# Antibody mutations at the surface of a spectrin CH domain

The target was the calponin-homology (CH) domain of human spectrin beta chain, non-erythrocytic 1.

Target sequence: KSAKDALLLWCQMKTAGYPNVNIHNFTTSWRDGMAFNALIHKHRPDLIDFDKLKKSNAHYNLQNAFNLAEQHLGLTKLLDPEDISVDHPDEKSIITYVVTYYHYFS

Starting antibody Fv, numbered sequentially along each chain: VH: QVQLVQSGAEVKKPGASVKVSCKASGYNILLYAVNWMRQAPGQGLEWMGWINDLLETITYADKFQGRVTFTLDTSISTAYMELSRLRSDDTAVYYCARSLQYGGGYYSDKWGQGTLVTVSS VL: DVVMTQSPLSLPVTLGQPASISCRSSQSLLYSNGYSLLHWYLQKPGQSPQLLIYLASNRAWGVPDRFSGSGSGTDFTLKISRVEAEDVGVYYCMQTLQSPATFGQGTKLEIK

Backbone model:
Amino acid sequence: KSAKDALLLWCQMKTAGYPNVNIHNFTTSWRDGMAFNALIHKHRPDLIDFDKLKKSNAHYNLQNAFNLAEQHLGLTKLLDPEDISVDHPDEKSIITYVVTYYHYFS
Amino acid sequence: QVQLVQSGAEVKKPGASVKVSCKASGYNILLYAVNWMRQAPGQGLEWMGWINDLLETITYADKFQGRVTFTLDTSISTAYMELSRLRSDDTAVYYCARSLQYGGGYYSDKWGQGTLVTVSS
Amino acid sequence: DVVMTQSPLSLPVTLGQPASISCRSSQSLLYSNGYSLLHWYLQKPGQSPQLLIYLASNRAWGVPDRFSGSGSGTDFTLKISRVEAEDVGVYYCMQTLQSPATFGQGTKLEIK
């Protein structure tokens, strides 16, 4: 089992049951920002009112997650919403950022 | 608890090779990079390189290129560093460390206990 | 290679007093995302190094509040607000912007 598959499984397990979150890769599954917020909410539900997030608000969702992770968890903002809310976001960029969530929450 | 336990001290002749093991427990070795450093007696720390399976990269410091090999055996959660064509100035304590990768950089938050390798004729 | 220069190399300090260690790099450590890729480690006598500060100013998990890091670009400082006996050891700065990663020469902190 590859390192990428192990990280993907962790993301899937941690976001099980979250509406509008279906993580199956490290590209398109992340572009609407819901997955990042779900990972933060799973571990820190005090930081995010997940029920008020809308899948259609990609830029807001991305900015919300990146800001909250930096401000409250000390996780460096490695991504900009403009680079992720696109048709084909860069896989290695997303993996590099998501692994910081894994390292923090594990 | 997170631990990195290295193989025991070794004494080698010049020209030989040494293979140091670094067994990880308490975390998934696949999801962290492994750095290798060394420290000659009474000297500072020197970076030798790293292996990062998540990003599919291995980097050797130029000084060691061609003499050092990093490998992982994920089935037993163990990293290895092999250094060949040993010479007396390779005498040092060798350290493995797990590392977090962030935006073009990294830092090591847990280190093994070190392995003394002595190269003498 | 990026040369990391620490000062002082030897730092005797009275218990309870502040201490300050300087680290200067031969070129900027500022990465395109605005962070400086400079980290601080402590090696206590007979032990492996332990992480104190990452990305110039972030305290690693479990590191006491009396440790702080500052600086950007080429000039960095590690401060200990009140030195305790357990702080004895050799402090290293490390850059990870350029390969090979390089360490400063170390600063030996001792209680006088």

All structures were predicted, and every binding outcome was computed from them rather than measured.

## CDR-L3 and the heavy-chain loops

For round 1, consider light-chain S99T, which tended to improve predicted binding slightly. Neither serine nor threonine kept a steady contact with the target from this CDR-L3 position, so the contacts did not explain the gain. The mutation was carried forward in the running best.

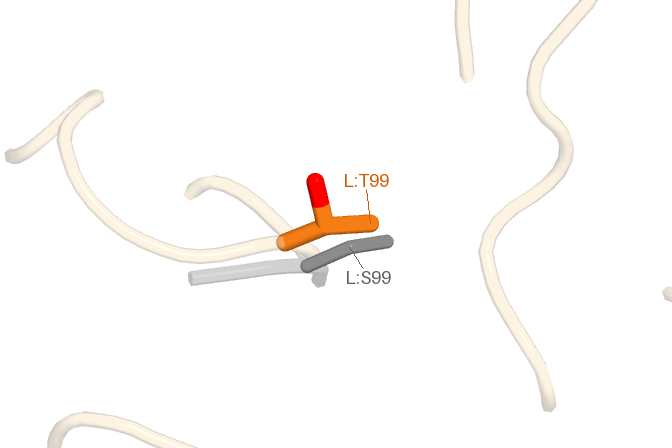
Light-chain S99T, with the old side chain gray and the new one orange; target residues, blue in other close-ups, are too distant to appear. The close-ups each come from a single predicted structure, whose polar contacts are dashed; the text counts only contacts that most of the models share.

In round 2, heavy-chain L100H and Y102M basically pushed predicted binding nowhere, and both were dropped. In CDR-H3, the new histidine kept leucine's packing against target H103 and added a hydrogen bond to it. The tyrosine had lain against target G74 and L75 and hydrogen-bonded to their backbone, whereas methionine rested on target T76 and T100. CDR-H1 also lost some packing, so gains and losses may have cancelled.

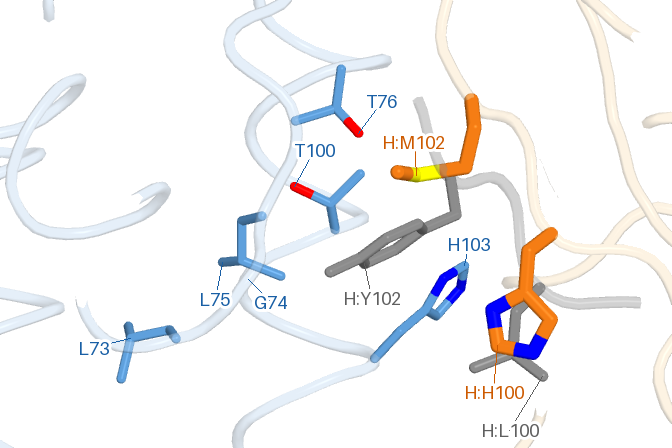
Heavy-chain L100H and Y102M with target L73, G74, L75, T76, T100 and H103.

The round 3 variant, heavy-chain L100T, was predicted to bind on par with the running best and was not kept. Threonine lay against target H103 just as leucine had, suggesting that this contact tolerated a smaller, more polar side chain.

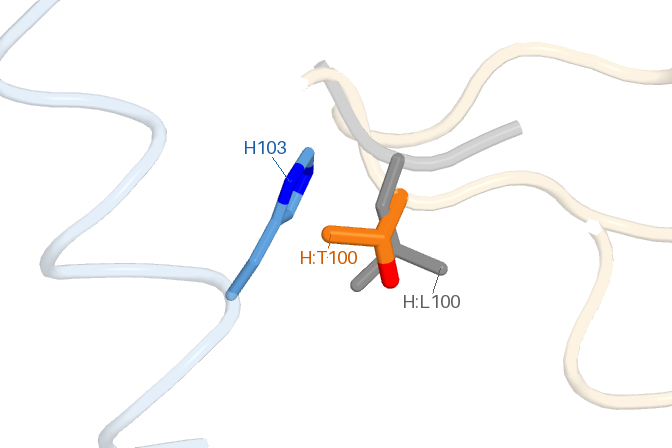
Heavy-chain L100T beside target H103.

For round 4, consider heavy-chain D53L and L54V, which together tended to improve modelled binding slightly. In CDR-H2, the aspartate had packed against target A3, and the original leucine against target A3, L7, I95 and V99. The new L53 only grazed target A3, and V54 only grazed target A3, I95 and V99, while heavy-chain Q101 gained a backbone hydrogen bond to target H103. Removing a charge beside this nonpolar helical surface may have helped, but neither mutation was tested alone. Both joined the running best.

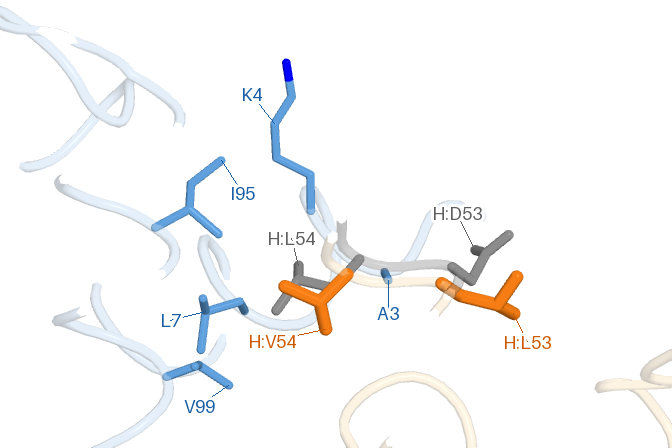
Heavy-chain D53L and L54V with target A3, K4, L7, I95 and V99.

## The target's helices and the loop around T76

In round 5, heavy-chain Q101Y pushed predicted binding downward and was discarded. The tyrosine packed against target V99, but the backbone hydrogen bond from this CDR-H3 position to target H103 disappeared. The bulky ring may have shifted the loop unfavorably.

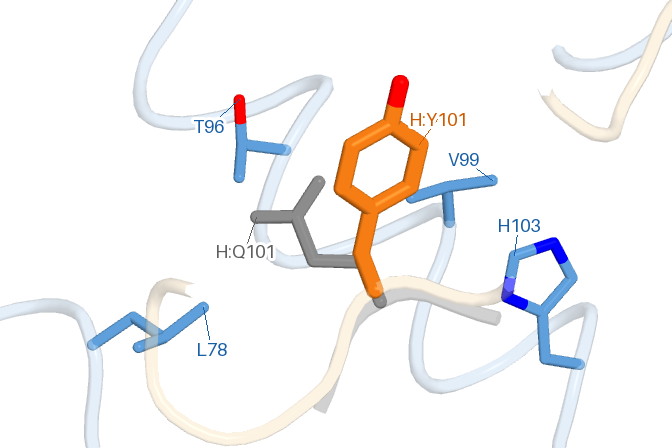
Heavy-chain Q101Y with target L78, T96, V99 and H103.

The round 6 variant, light-chain N33D with A101S, was expected to bind about as tightly as the running best. In CDR-L1, aspartate sat against target T76 as asparagine had, while position 101 in CDR-L3 had no lasting target contact before or after. Heavy-chain L100 lost its packing against target H103, and heavy-chain Y102 its packing against target L75. Neither mutation was retained.

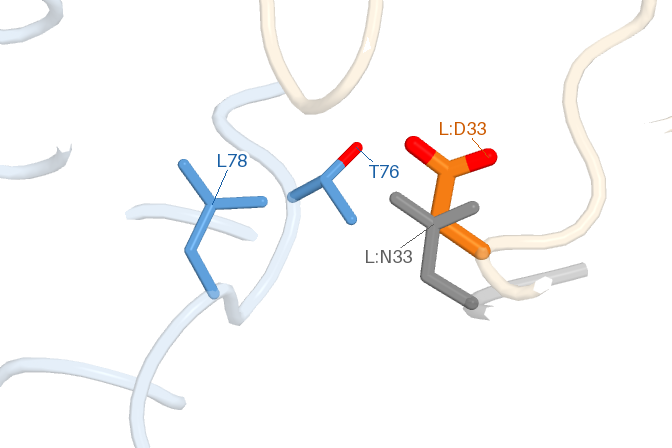
Light-chain N33D with target T76 and L78.

For round 7, consider heavy-chain Y102N and G103T, which tended to leave predicted binding alone. Asparagine replaced the tyrosine's packing and bonding at target G74 and L75 with hydrogen bonds to the backbone of target G74 and T76 and to the T76 side chain. Where glycine had brushed target T76 and L78, threonine packed against T76 and hydrogen-bonded to it. These polar contacts may only have repaid the cost of displacing water and losing the ring. The pair was set aside.

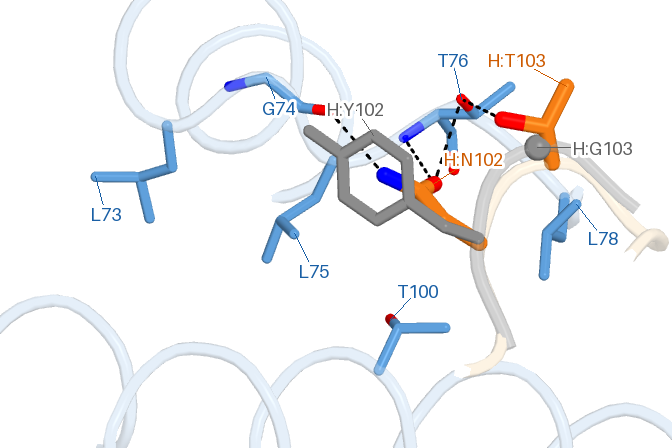
Heavy-chain Y102N and G103T with target L73, G74, L75, T76, L78 and T100.

In round 8, heavy-chain Y32S and L55W pushed computed binding sharply downward and were rejected. Y32 in CDR-H1 had rested against target Y102 and H103, and L55 in CDR-H2 against target K92. The mutant could not be placed reliably on the target, so its contacts were unknown. Lost aromatic packing, crowding by tryptophan, or both could have been responsible.

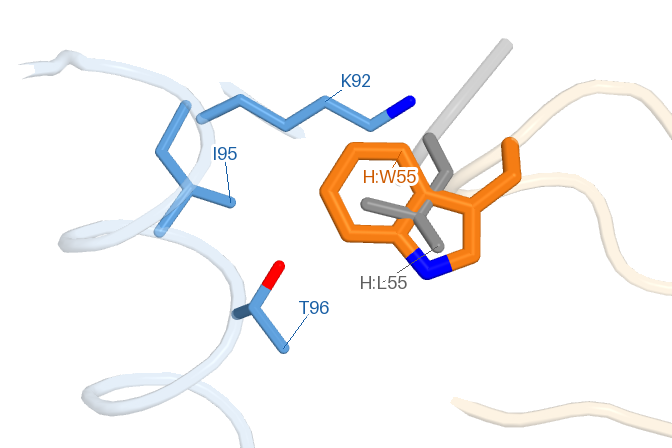
Heavy-chain L55W with target K92, I95 and T96.

## The rim of the interface

The round 9 variant, light-chain Y31H, was modelled as binding on par with the running best and was not adopted. Neither ring engaged the target consistently from this CDR-L1 position. Hydrogen bonds appeared between the heavy chain and target L73, K92 and T96, without evident benefit.

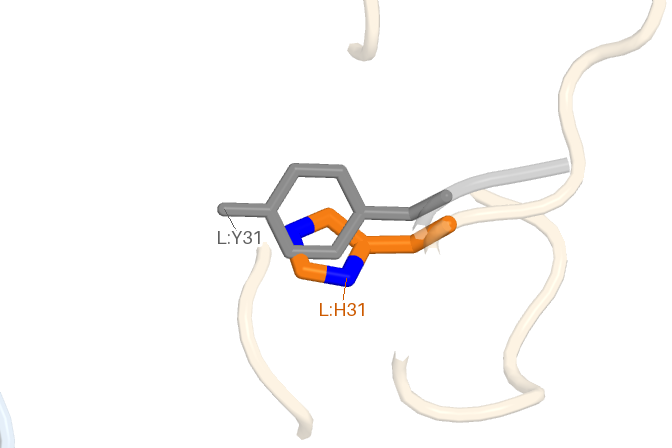
Light-chain Y31H, with no target residue near enough to draw.

For round 10, consider heavy-chain G104M, which tended to leave predicted binding unchanged. This CDR-H3 glycine had skimmed target L78, and methionine found no stable partner. Heavy-chain Y102 traded packing against target L75 for T76 and L78. Heavy-chain Q101 lost its backbone bond to target H103, suggesting that this loss alone did not explain round 5. Glycine stayed.

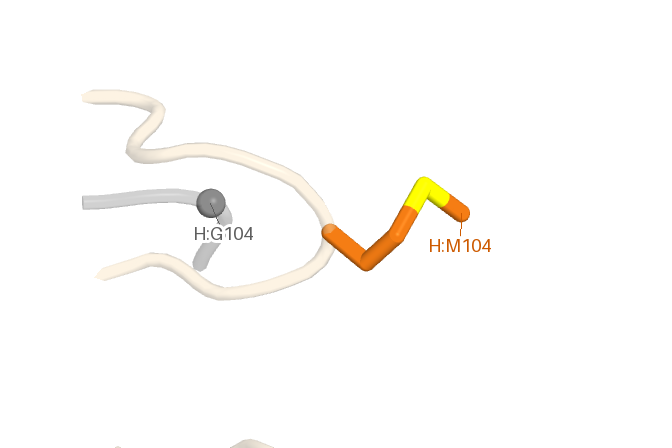
Heavy-chain G104M, with the old binder laid onto the new pose and no target residue near enough to draw.

In round 11, light-chain L97R basically moved predicted binding neither up nor down, and it was left out. Neither residue held a target contact from CDR-L3, so the added positive charge presumably had no partner there.

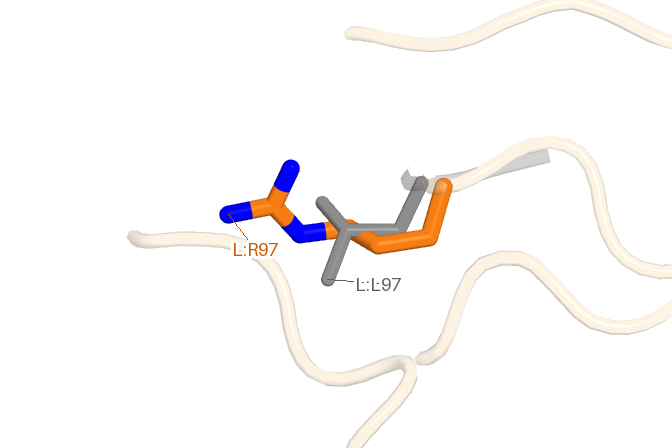
Light-chain L97R, with no target residue within drawing range.

## CDR-H1, CDR-H3 and CDR-L3

The round 12 variant, heavy-chain L31M with Q101T, was predicted to bind more loosely than the running best and was discarded. In CDR-H1, methionine kept leucine's packing against target A3, L7 and Y102 and its backbone bond to target H103, but lost target A6. Threonine gave up glutamine's backbone bond to target H103 and made only glancing contact with target T96, V99, T100 and H103. Heavy-chain Y32 also slipped off target Y102. Either mutation could have caused the decline.

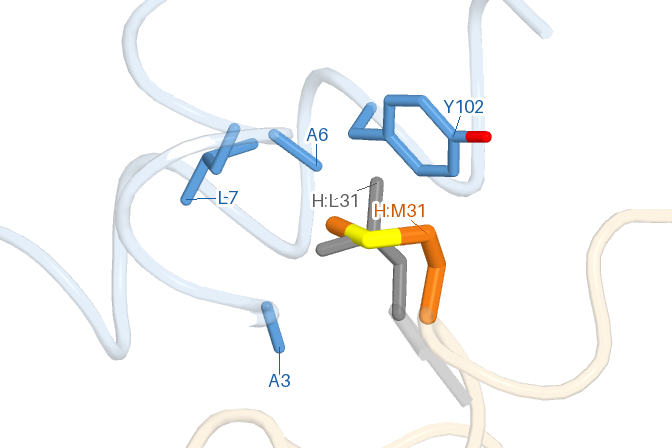
Heavy-chain L31M with target A3, A6, L7 and Y102.

For round 13, consider heavy-chain Y102L, which improved predicted binding greatly. Tyrosine had engaged the target loop at G74 and L75. Leucine kept the packing against target L75, reached H103 and Y104 on the target helix, and formed a backbone-to-backbone hydrogen bond with target T76. Its compact, branched, nonpolar side chain probably fitted between loop and helix and let the backbones meet. Methionine and asparagine, each tried alongside another mutation, had not produced this arrangement. The mutation entered the running best.

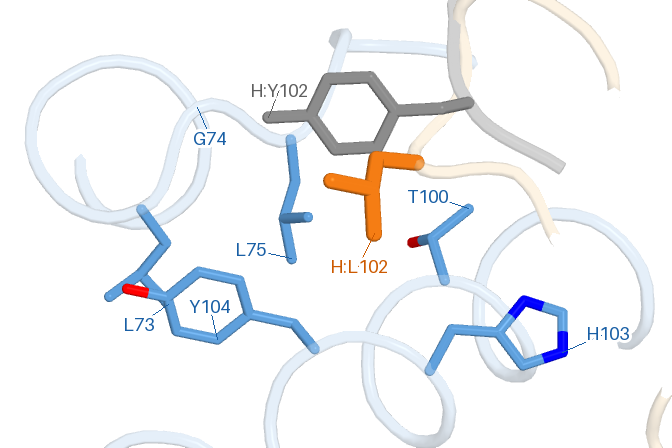
Heavy-chain Y102L with target L73, G74, L75, T100, H103 and Y104.

In round 14, light-chain A101S pushed modelled binding far downward and was rejected. Neither residue touched the target steadily, yet heavy-chain L30 lost its packing against target S2, heavy-chain L102 its packing against target L75, and heavy-chain Q101 its backbone bond to target H103. The effect was presumably indirect and dependent on context, since the same mutation had been tolerated in round 6, alongside light-chain N33D and before heavy-chain Y102L.

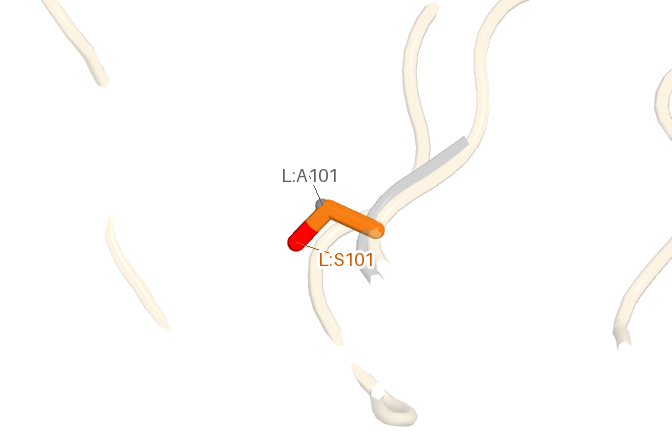
Light-chain A101S, with the old binder laid onto the new pose and no target residue near enough to draw.

## CDR-H1 and the target's N terminus

The round 15 variant, heavy-chain L30W, was predicted to bind far more loosely than the running best and was dropped. Leucine had covered target S2 and A3, and tryptophan extended to target K1 and A6 as well. However, heavy-chain L31 lost target A3, and heavy-chain L102 lost both its packing against target H103 and its backbone bond with target T76. The large ring seemed to win local contacts at the expense of the overall fit.

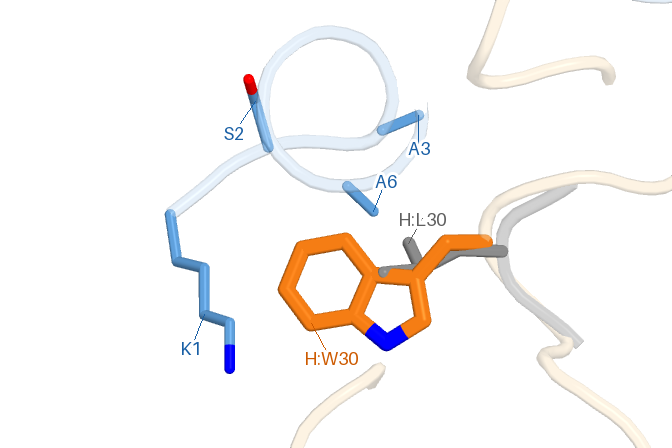
Heavy-chain L30W with target K1, S2, A3 and A6.

For round 16, consider heavy-chain L30A and Y32F, which together worsened predicted binding greatly. Alanine still reached target A3 but not S2, while phenylalanine preserved tyrosine's packing against target Y102 and H103. The backbone bond between heavy-chain L102 and target T76 was again lost. The effects of the shorter side chain and the missing hydroxyl could not be separated, and neither mutation was kept.

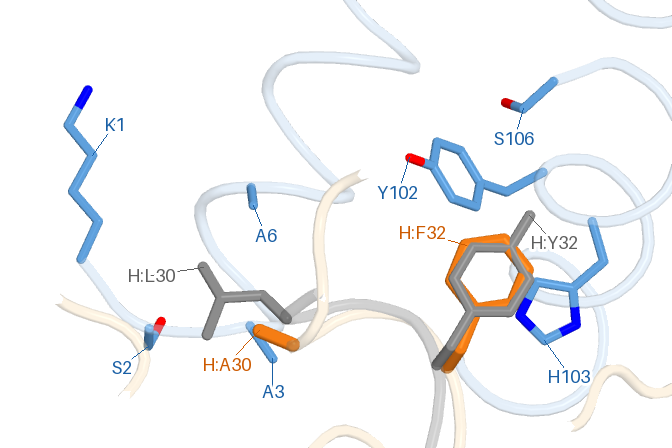
Heavy-chain L30A and Y32F with target K1, S2, A3, A6, Y102, H103 and S106.

## The whole interface

The best design emerged in round 13 and carried light-chain S99T with heavy-chain D53L, L54V and Y102L. It was predicted to bind far better than the starting antibody, through a confidently modelled interface.

Final sequence: VH: QVQLVQSGAEVKKPGASVKVSCKASGYNILLYAVNWMRQAPGQGLEWMGWINLVLETITYADKFQGRVTFTLDTSISTAYMELSRLRSDDTAVYYCARSLQLGGGYYSDKWGQGTLVTVSS VL: DVVMTQSPLSLPVTLGQPASISCRSSQSLLYSNGYSLLHWYLQKPGQSPQLLIYLASNRAWGVPDRFSGSGSGTDFTLKISRVEAEDVGVYYCMQTLQTPATFGQGTKLEIK

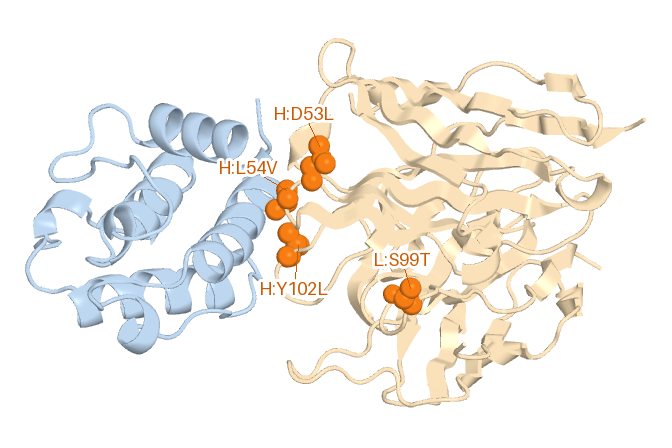
The final complex, with the target pale blue, the binder pale orange and side chains that differ from the start as orange spheres.

The predictions favored a binder that gripped this target mainly through medium-sized nonpolar heavy-chain residues. The clearest preference was for leucine at heavy-chain 102, bridging target L75, H103 and Y104 while its backbone paired with target T76. Heavy-chain L30 and L31 covered the target's N-terminal residues, and the ring of heavy-chain Y32 met target Y102 and H103. The uncharged pair of heavy-chain L53 and V54 was slightly preferred, with the valine against target V99. Heavy-chain Q101 supplied hydrogen bonds to target T96 and H103, heavy-chain 100 accepted leucine or threonine against target H103, and light-chain Y35 rested on target T76.

The predictions disfavored tryptophan at heavy-chain 30, tyrosine at heavy-chain 101, the paired mutations that altered heavy-chain 30, 31 or 32, and, in the final design, serine at light-chain 101. Extra hydrogen bonds or bulk were not enough on their own: the models favored side chains that let CDR-H1 and CDR-H3 stay seated together.